# Side-chain swaps in a nanobody against an M67 metallopeptidase

The starting design was a 124-residue nanobody modelled against a helix and neighbouring loops of an M67 family metallopeptidase from Acidimicrobiales. All structures and binding outcomes were predicted, not measured.

Target sequence: MLHLDPAARDLLVAHALGGYPDEACGLLGGRVLEGLDPDGLPRATVEAFVPTRNHDASSRTYTIGPEGFLAADRQLDPLGLDQVGVAHSHTHSEAWPSETDVDKADNPLLEGWHYVIVSLRDPSPVLRSFLLAGRRVREEEVVLGRSGA

Starting nanobody: QVQLVESGGSLVQPGGSLRLSCAASGRTIDKYLMGWFRQAPGKEREFVAAIDHSGDSTNYADSAKGRFTLSRDNTKNTVYLQMNSLKPDDTAVYYCAAIFSLDIVVPAEFYAYWGQGTQVTVSS

Numbering runs sequentially along each chain, without an antibody scheme. In the binder's CDR3, Ile99, Phe110, Ala112 and Tyr113 lay along the target helix, while Phe100 and Phe102 covered a hydrophobic patch around target Phe69 and Leu109. Binder Lys31 and His53 also met that leucine, and Arg27 formed salt bridges with target Asp77 and Asp82. Each candidate was made from, and compared with, the best design so far, the incumbent.

## 1. Phe110Asn/Ala112Leu/Tyr113Val

Binder Phe110 had rested against target Pro66 and Glu67, and Ala112 and Tyr113 against target Asp73. The predicted effect was strongly negative. The candidate could not be placed reliably; removing aromatic surface from the helix may have mattered, but no swap was isolated.

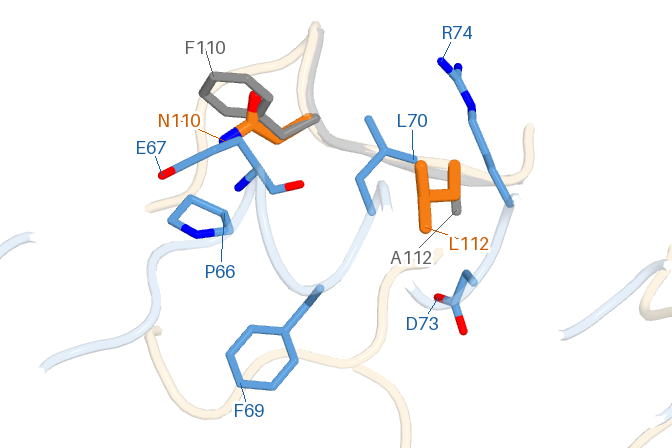
Ala112Leu and Phe110Asn are overlaid on the earlier pose near target Pro66, Glu67 and Asp73, with old side chains gray, new ones orange and target residues blue. In every panel, a dashed line is a polar contact in that particular model; only those that persist from model to model count as bonds in the text.

## 2. Phe100Met/Asp103Tyr/Ala112Phe

Binder Phe100 had touched target Phe69, Leu109 and Trp113, Asp103 had no stable partner, and Ala112 met target Asp73. The swaps were predicted to weaken binding. Tyr103 reached target Ile64 through Pro66 and Phe112 spread along the helix, but Met100 lost target Leu109 and Arg27 lost its bridge to target Asp77. These losses may have outweighed the additions.

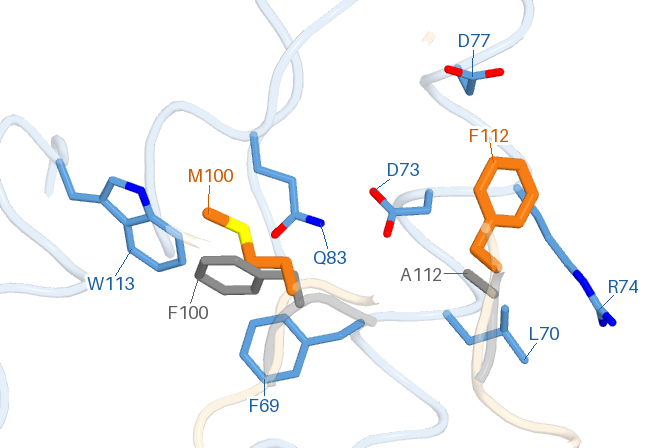
Phe100Met and Ala112Phe are shown with target Phe69, Leu70, Asp73 and Trp113.

## 3. Arg27Lys/Ser101Phe/Phe110Arg

Binder Arg27 had paired with target Asp77 and Asp82, Ser101 grazed target Phe69 and Leu109, and Phe110 met target Pro66 and Glu67. A large predicted loss followed. Lys27 and Arg110 kept the same partners, and Phe101 reached target Gly65, Pro66 and Phe69. Although binder Gln1 left target Asp77, the contacts did not explain so large a drop.

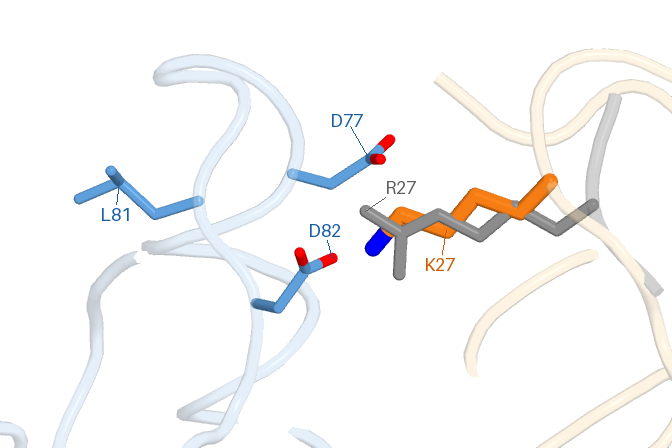
Arg27Lys is shown beside target Asp77, Leu81 and Asp82.

## 4. Lys31Arg/His53Tyr/Leu102Phe

All three original residues had touched target Leu109, with Leu102 also reaching target Phe69 and Leu110. The combination was predicted to strengthen binding and became the incumbent.

Arg31 hydrogen-bonded to the backbone of target Leu109 and Glu111, Tyr53 extended to target Pro108, and Phe102 kept its predecessor's partners. Binder Tyr113 also gained hydrogen bonds to target Asp73 and Asp77. Arginine's branched donor group and the larger rings plausibly fitted the target loop better, though their shares could not be separated.

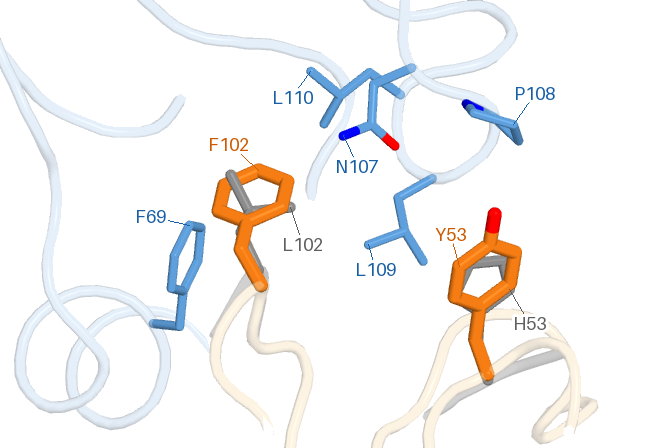
Leu102Phe and His53Tyr are shown with target Phe69 and Asn107 through Leu110.

## 5. Arg31Met/Ala112Phe/Tyr113His

Binder Arg31 had hydrogen-bonded to the target loop, the Ala112 backbone to target Arg74, and Tyr113 to target Asp73 and Asp77. Replacing them was predicted to be severely damaging. No dependable arrangement emerged. Methionine cannot reproduce arginine's side-chain hydrogen bonds, one possible cause among several.

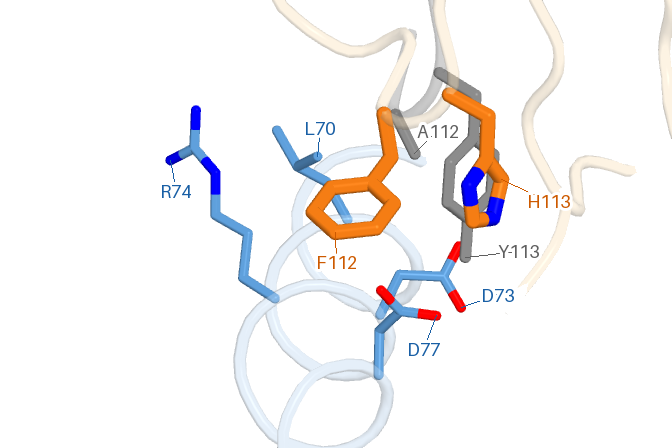
Ala112Phe and Tyr113His are shown near target Leu70, Asp73, Arg74 and Asp77.

## 6. Arg27Val/Phe100Val/Phe110Met

Binder Arg27 had supplied the salt bridges, Phe100 covered the hydrophobic patch, and Phe110 lay against target Pro66, Glu67 and Leu70. The predicted loss was large, and the binder's position became uncertain. Removing a charge and two rings together probably left too little to anchor it.

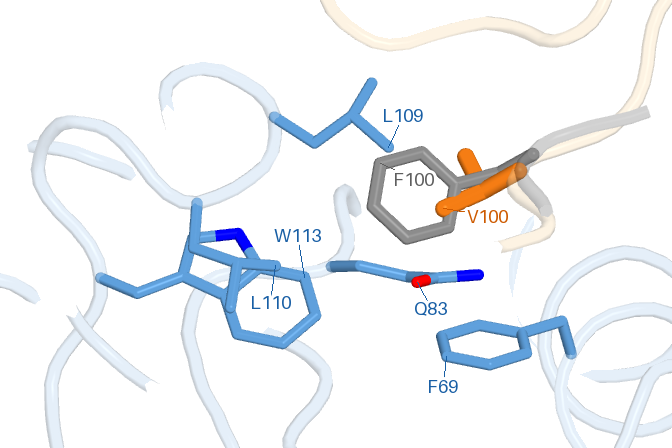
Phe100Val is shown among target Phe69, Leu109, Leu110 and Trp113.

## 7. Phe100Ser

Binder Phe100 had nestled among target Phe69, Leu109, Leu110 and Trp113. This swap alone was predicted to weaken binding greatly. Ser100 hydrogen-bonded to target Asp73 and Gln83 instead, while binder Ala112 and Tyr113 lost their bonds to target Arg74 and Asp73, respectively. Polar contacts apparently could not replace a ring filling this nonpolar site.

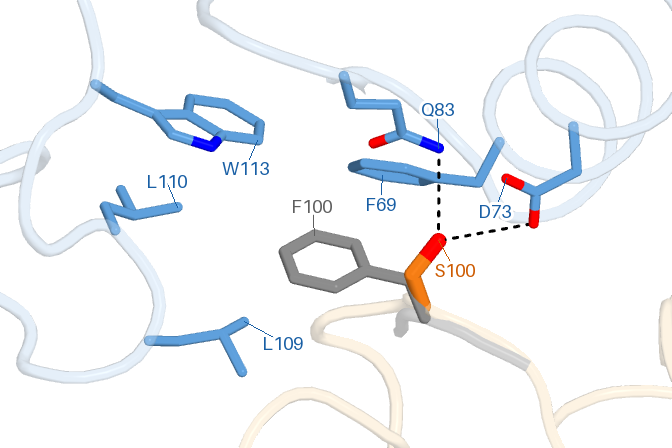
Phe100Ser is shown with target Phe69, Asp73, Gln83 and Trp113.

## 8. Val106Pro

Val106, in the binder's CDR3, had only brushed target Pro66. The predicted effect was positive, and this candidate became the incumbent.

Pro106 made no lasting target contact. Elsewhere, binder Tyr32 gained a hydrogen bond to target Asp73, and the Val2 backbone one to target Asp77, while Ala112 and Tyr113 lost theirs to target Arg74 and Asp77, respectively. Proline restricts backbone rotation, so it may have acted indirectly by shaping CDR3.

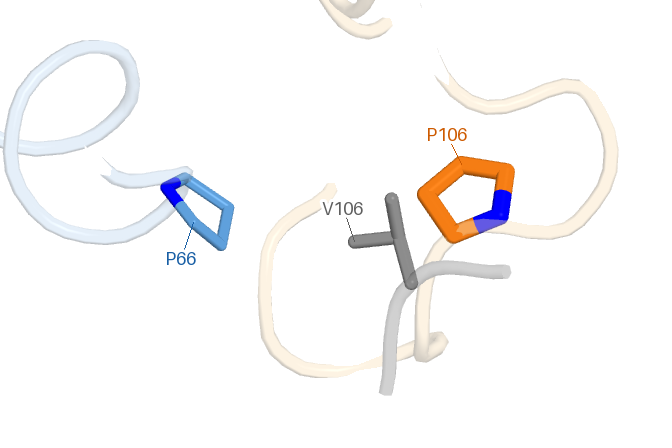
Val106Pro is shown near target Pro66.

## 9. Tyr53Phe/Phe110Trp/Tyr113Phe

Binder Tyr53 had touched target Pro108 and Leu109, Phe110 met target Pro66 and Glu67, and Tyr113 hydrogen-bonded to target Asp73. The swaps were predicted to be tolerated, with essentially no change, and the incumbent stayed. Every ring kept its neighbours; Trp110 added target Leu70, and Phe113 gave up the hydrogen bond. The rings seemed more important than the hydroxyls, although opposing effects could have cancelled.

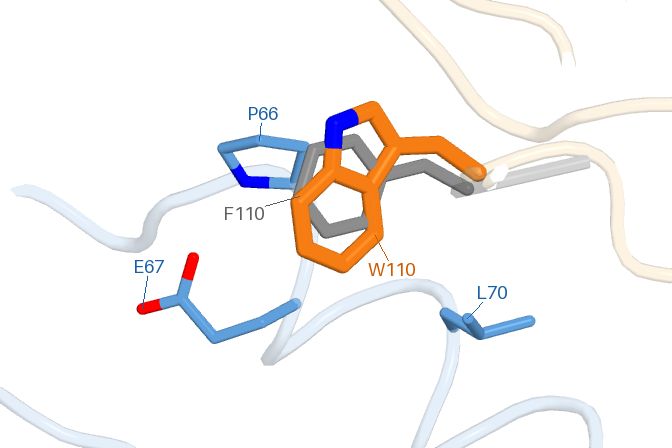
Phe110Trp is shown against target Pro66, Glu67 and Leu70.

## 10. Tyr32Phe

Tyr32, in the binder's CDR1, had leaned on target Asp73 and hydrogen-bonded to it. Deleting its hydroxyl was predicted to be highly damaging, and no trustworthy complex was obtained. Because the ring remained, the bond to the carboxylate was probably important.

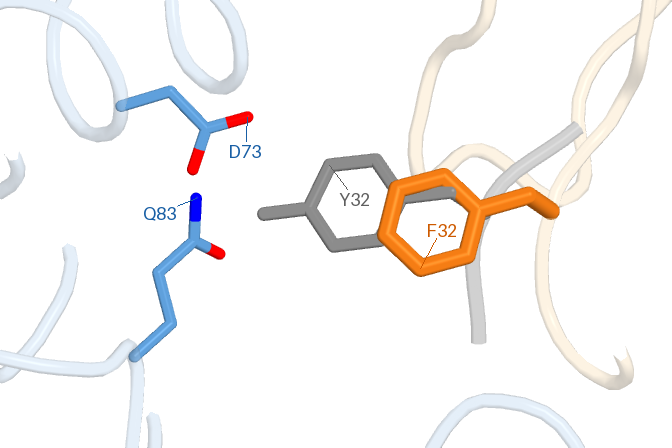
Tyr32Phe is shown with target Asp73 and Gln83.

## 11. Ser101Arg

Binder Ser101 had made only glancing contact with target Leu109. The swap brought a large predicted loss. Arg101 bonded to the backbone of target Leu109 and touched target Trp113. Binder Arg31 lost its hydrogen bonds to that loop's backbone and formed a salt bridge with target Glu111. The new arginine may have displaced a better-placed one.

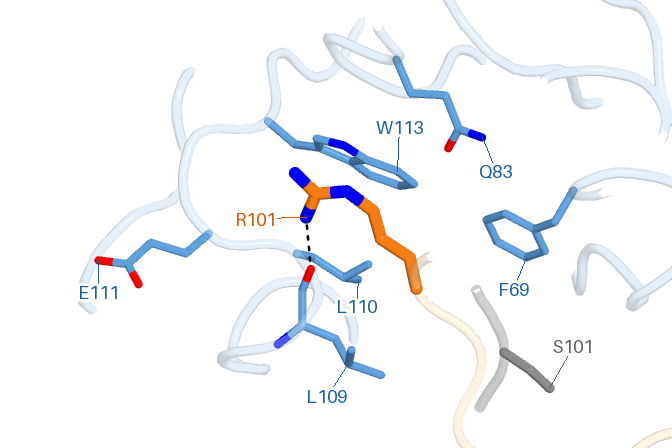
Ser101Arg is shown near target Leu109, Glu111 and Trp113, with the old binder overlaid on the new pose.

## 12. Tyr53Trp

Tyr53, in the binder's CDR2, had lain against target Pro108 and Leu109. The predicted effect was sharply negative. Trp53 kept these partners, but binder Phe100 lost target Leu109 and Leu110, and Tyr113 lost its bond to target Asp73. The bulkier ring may have shifted the binder off the hydrophobic patch.

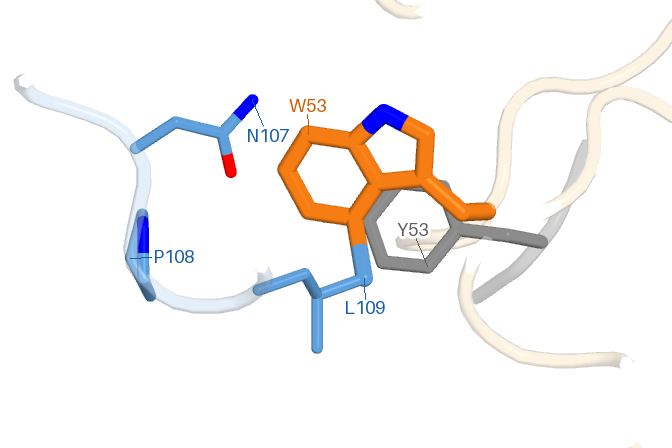
Tyr53Trp is shown beside target Asn107, Pro108 and Leu109.

## 13. Ser101Asp/Phe110Leu/Ala112Gly

Binder Ser101 had skimmed target Leu109, Phe110 covered target Pro66 and Glu67, and Ala112 met target Asp73. Binding was predicted to weaken greatly, and the docking was unresolved. An added negative charge near an acidic surface, a lost ring or a looser backbone could each have contributed.

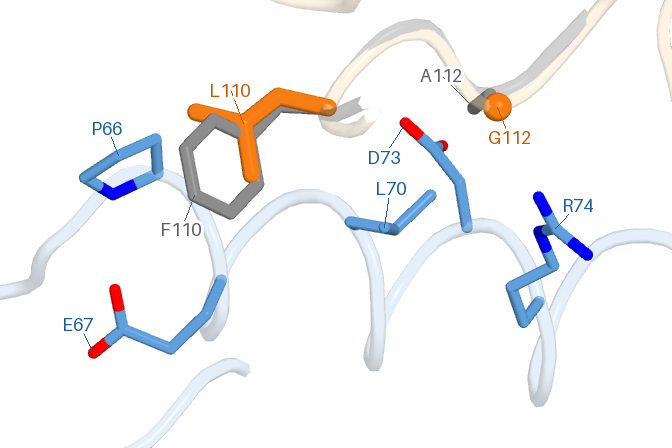
Phe110Leu and Ala112Gly are overlaid on the earlier pose near target Pro66, Glu67 and Asp73.

## 14. Arg31Lys/Tyr53Trp/Asp103Thr

Binder Arg31 had bonded to the backbone of target Leu109 and Glu111, Tyr53 touched target Pro108 and Leu109, and Asp103 lacked a consistent partner. The candidate showed a large predicted loss. Lys31 kept the bond to target Glu111 but not Leu109, Trp53 kept its neighbours, and Thr103 stayed unengaged. Binder Phe100 lost target Leu110, as in candidate 12, suggesting that tryptophan was again disruptive.

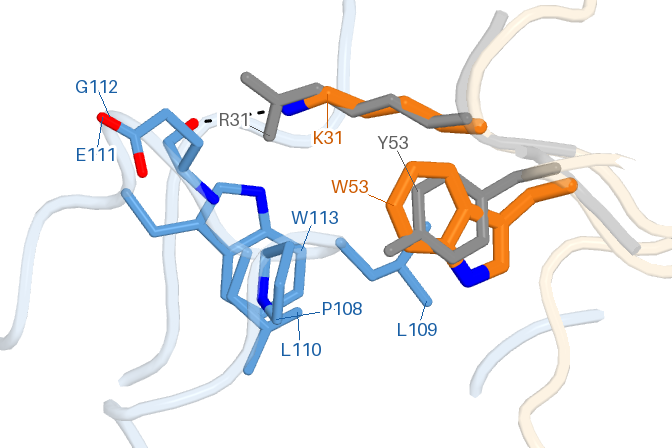
Arg31Lys and Tyr53Trp are shown along target Pro108 through Trp113.

## 15. Phe110Leu

Binder Phe110 had sat against Pro66 and Glu67 of the target helix. Leucine there was predicted to be very damaging. It touched the same residues, so the contacts alone gave no explanation. A broad aromatic face may suit the proline better, consistent with tryptophan being tolerated in candidate 9.

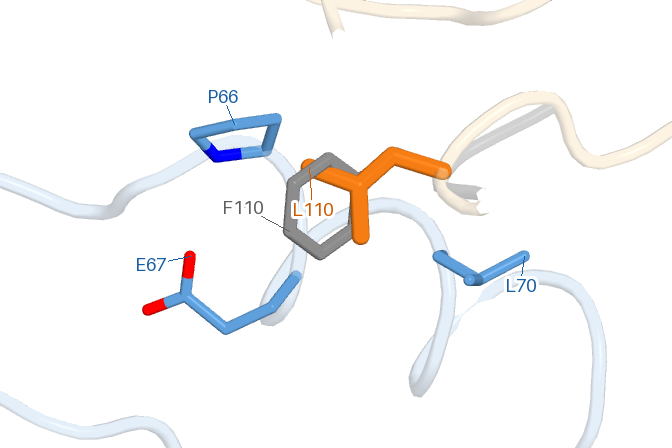
Phe110Leu is shown with target Pro66, Glu67 and Leu70.

## 16. Phe102Trp/Tyr111Lys/Tyr113Leu

Binder Phe102 had contacted target Phe69, Asn107, Leu109 and Leu110, Tyr111 grazed target Leu70, and Tyr113 met target Asp73 and Asp77. The predicted effect was strongly negative. Without a reliable placement, crowding at binder position 102 and the loss of two tyrosine rings remained only possible causes.

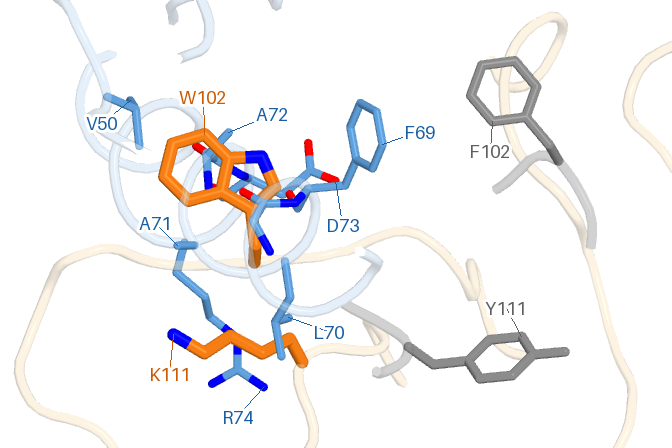
Phe102Trp and Tyr111Lys are overlaid on the earlier pose near target Phe69, Leu70 and Asp73.

## The final design

Candidate 8 was the best overall. It carried Lys31Arg/His53Tyr/Leu102Phe/Val106Pro, with a confidently modelled interface and a large predicted gain over the start.

Final nanobody: QVQLVESGGSLVQPGGSLRLSCAASGRTIDRYLMGWFRQAPGKEREFVAAIDYSGDSTNYADSAKGRFTLSRDNTKNTVYLQMNSLKPDDTAVYYCAAIFSFDIVPPAEFYAYWGQGTQVTVSS

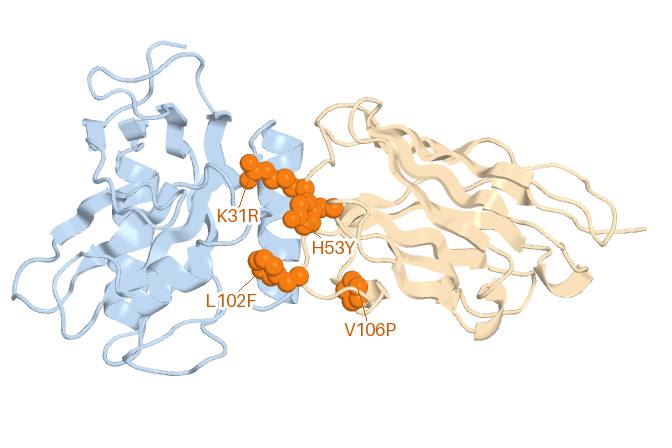
The final complex is shown with the target pale blue, the binder pale orange and side chains that differ from the start as orange spheres.

## What this target wants from a binder

The predictions favored phenylalanines at binder positions 100 and 102 over target Phe69, Leu109 and Leu110, and an aromatic ring at 110 against target Pro66. Tyrosine or phenylalanine suited binder positions 53 and 113. Around these rings, they favored precisely placed polar groups: Arg27 by target Asp77 and Asp82, Arg31 on the target loop's backbone, and the Tyr32 hydroxyl on target Asp73. Proline at binder position 106 appeared to help indirectly. Support for positions 27, 31, 102 and 113 came only from contacts and combined swaps.

In the binder, the predictions disfavored giving up the ring at 100 or 110, removing the hydroxyl at 32, and placing tryptophan at 53 or arginine at 101. Extra contacts brought no predicted gain when they disturbed the binder's hold on the target loop around Leu109.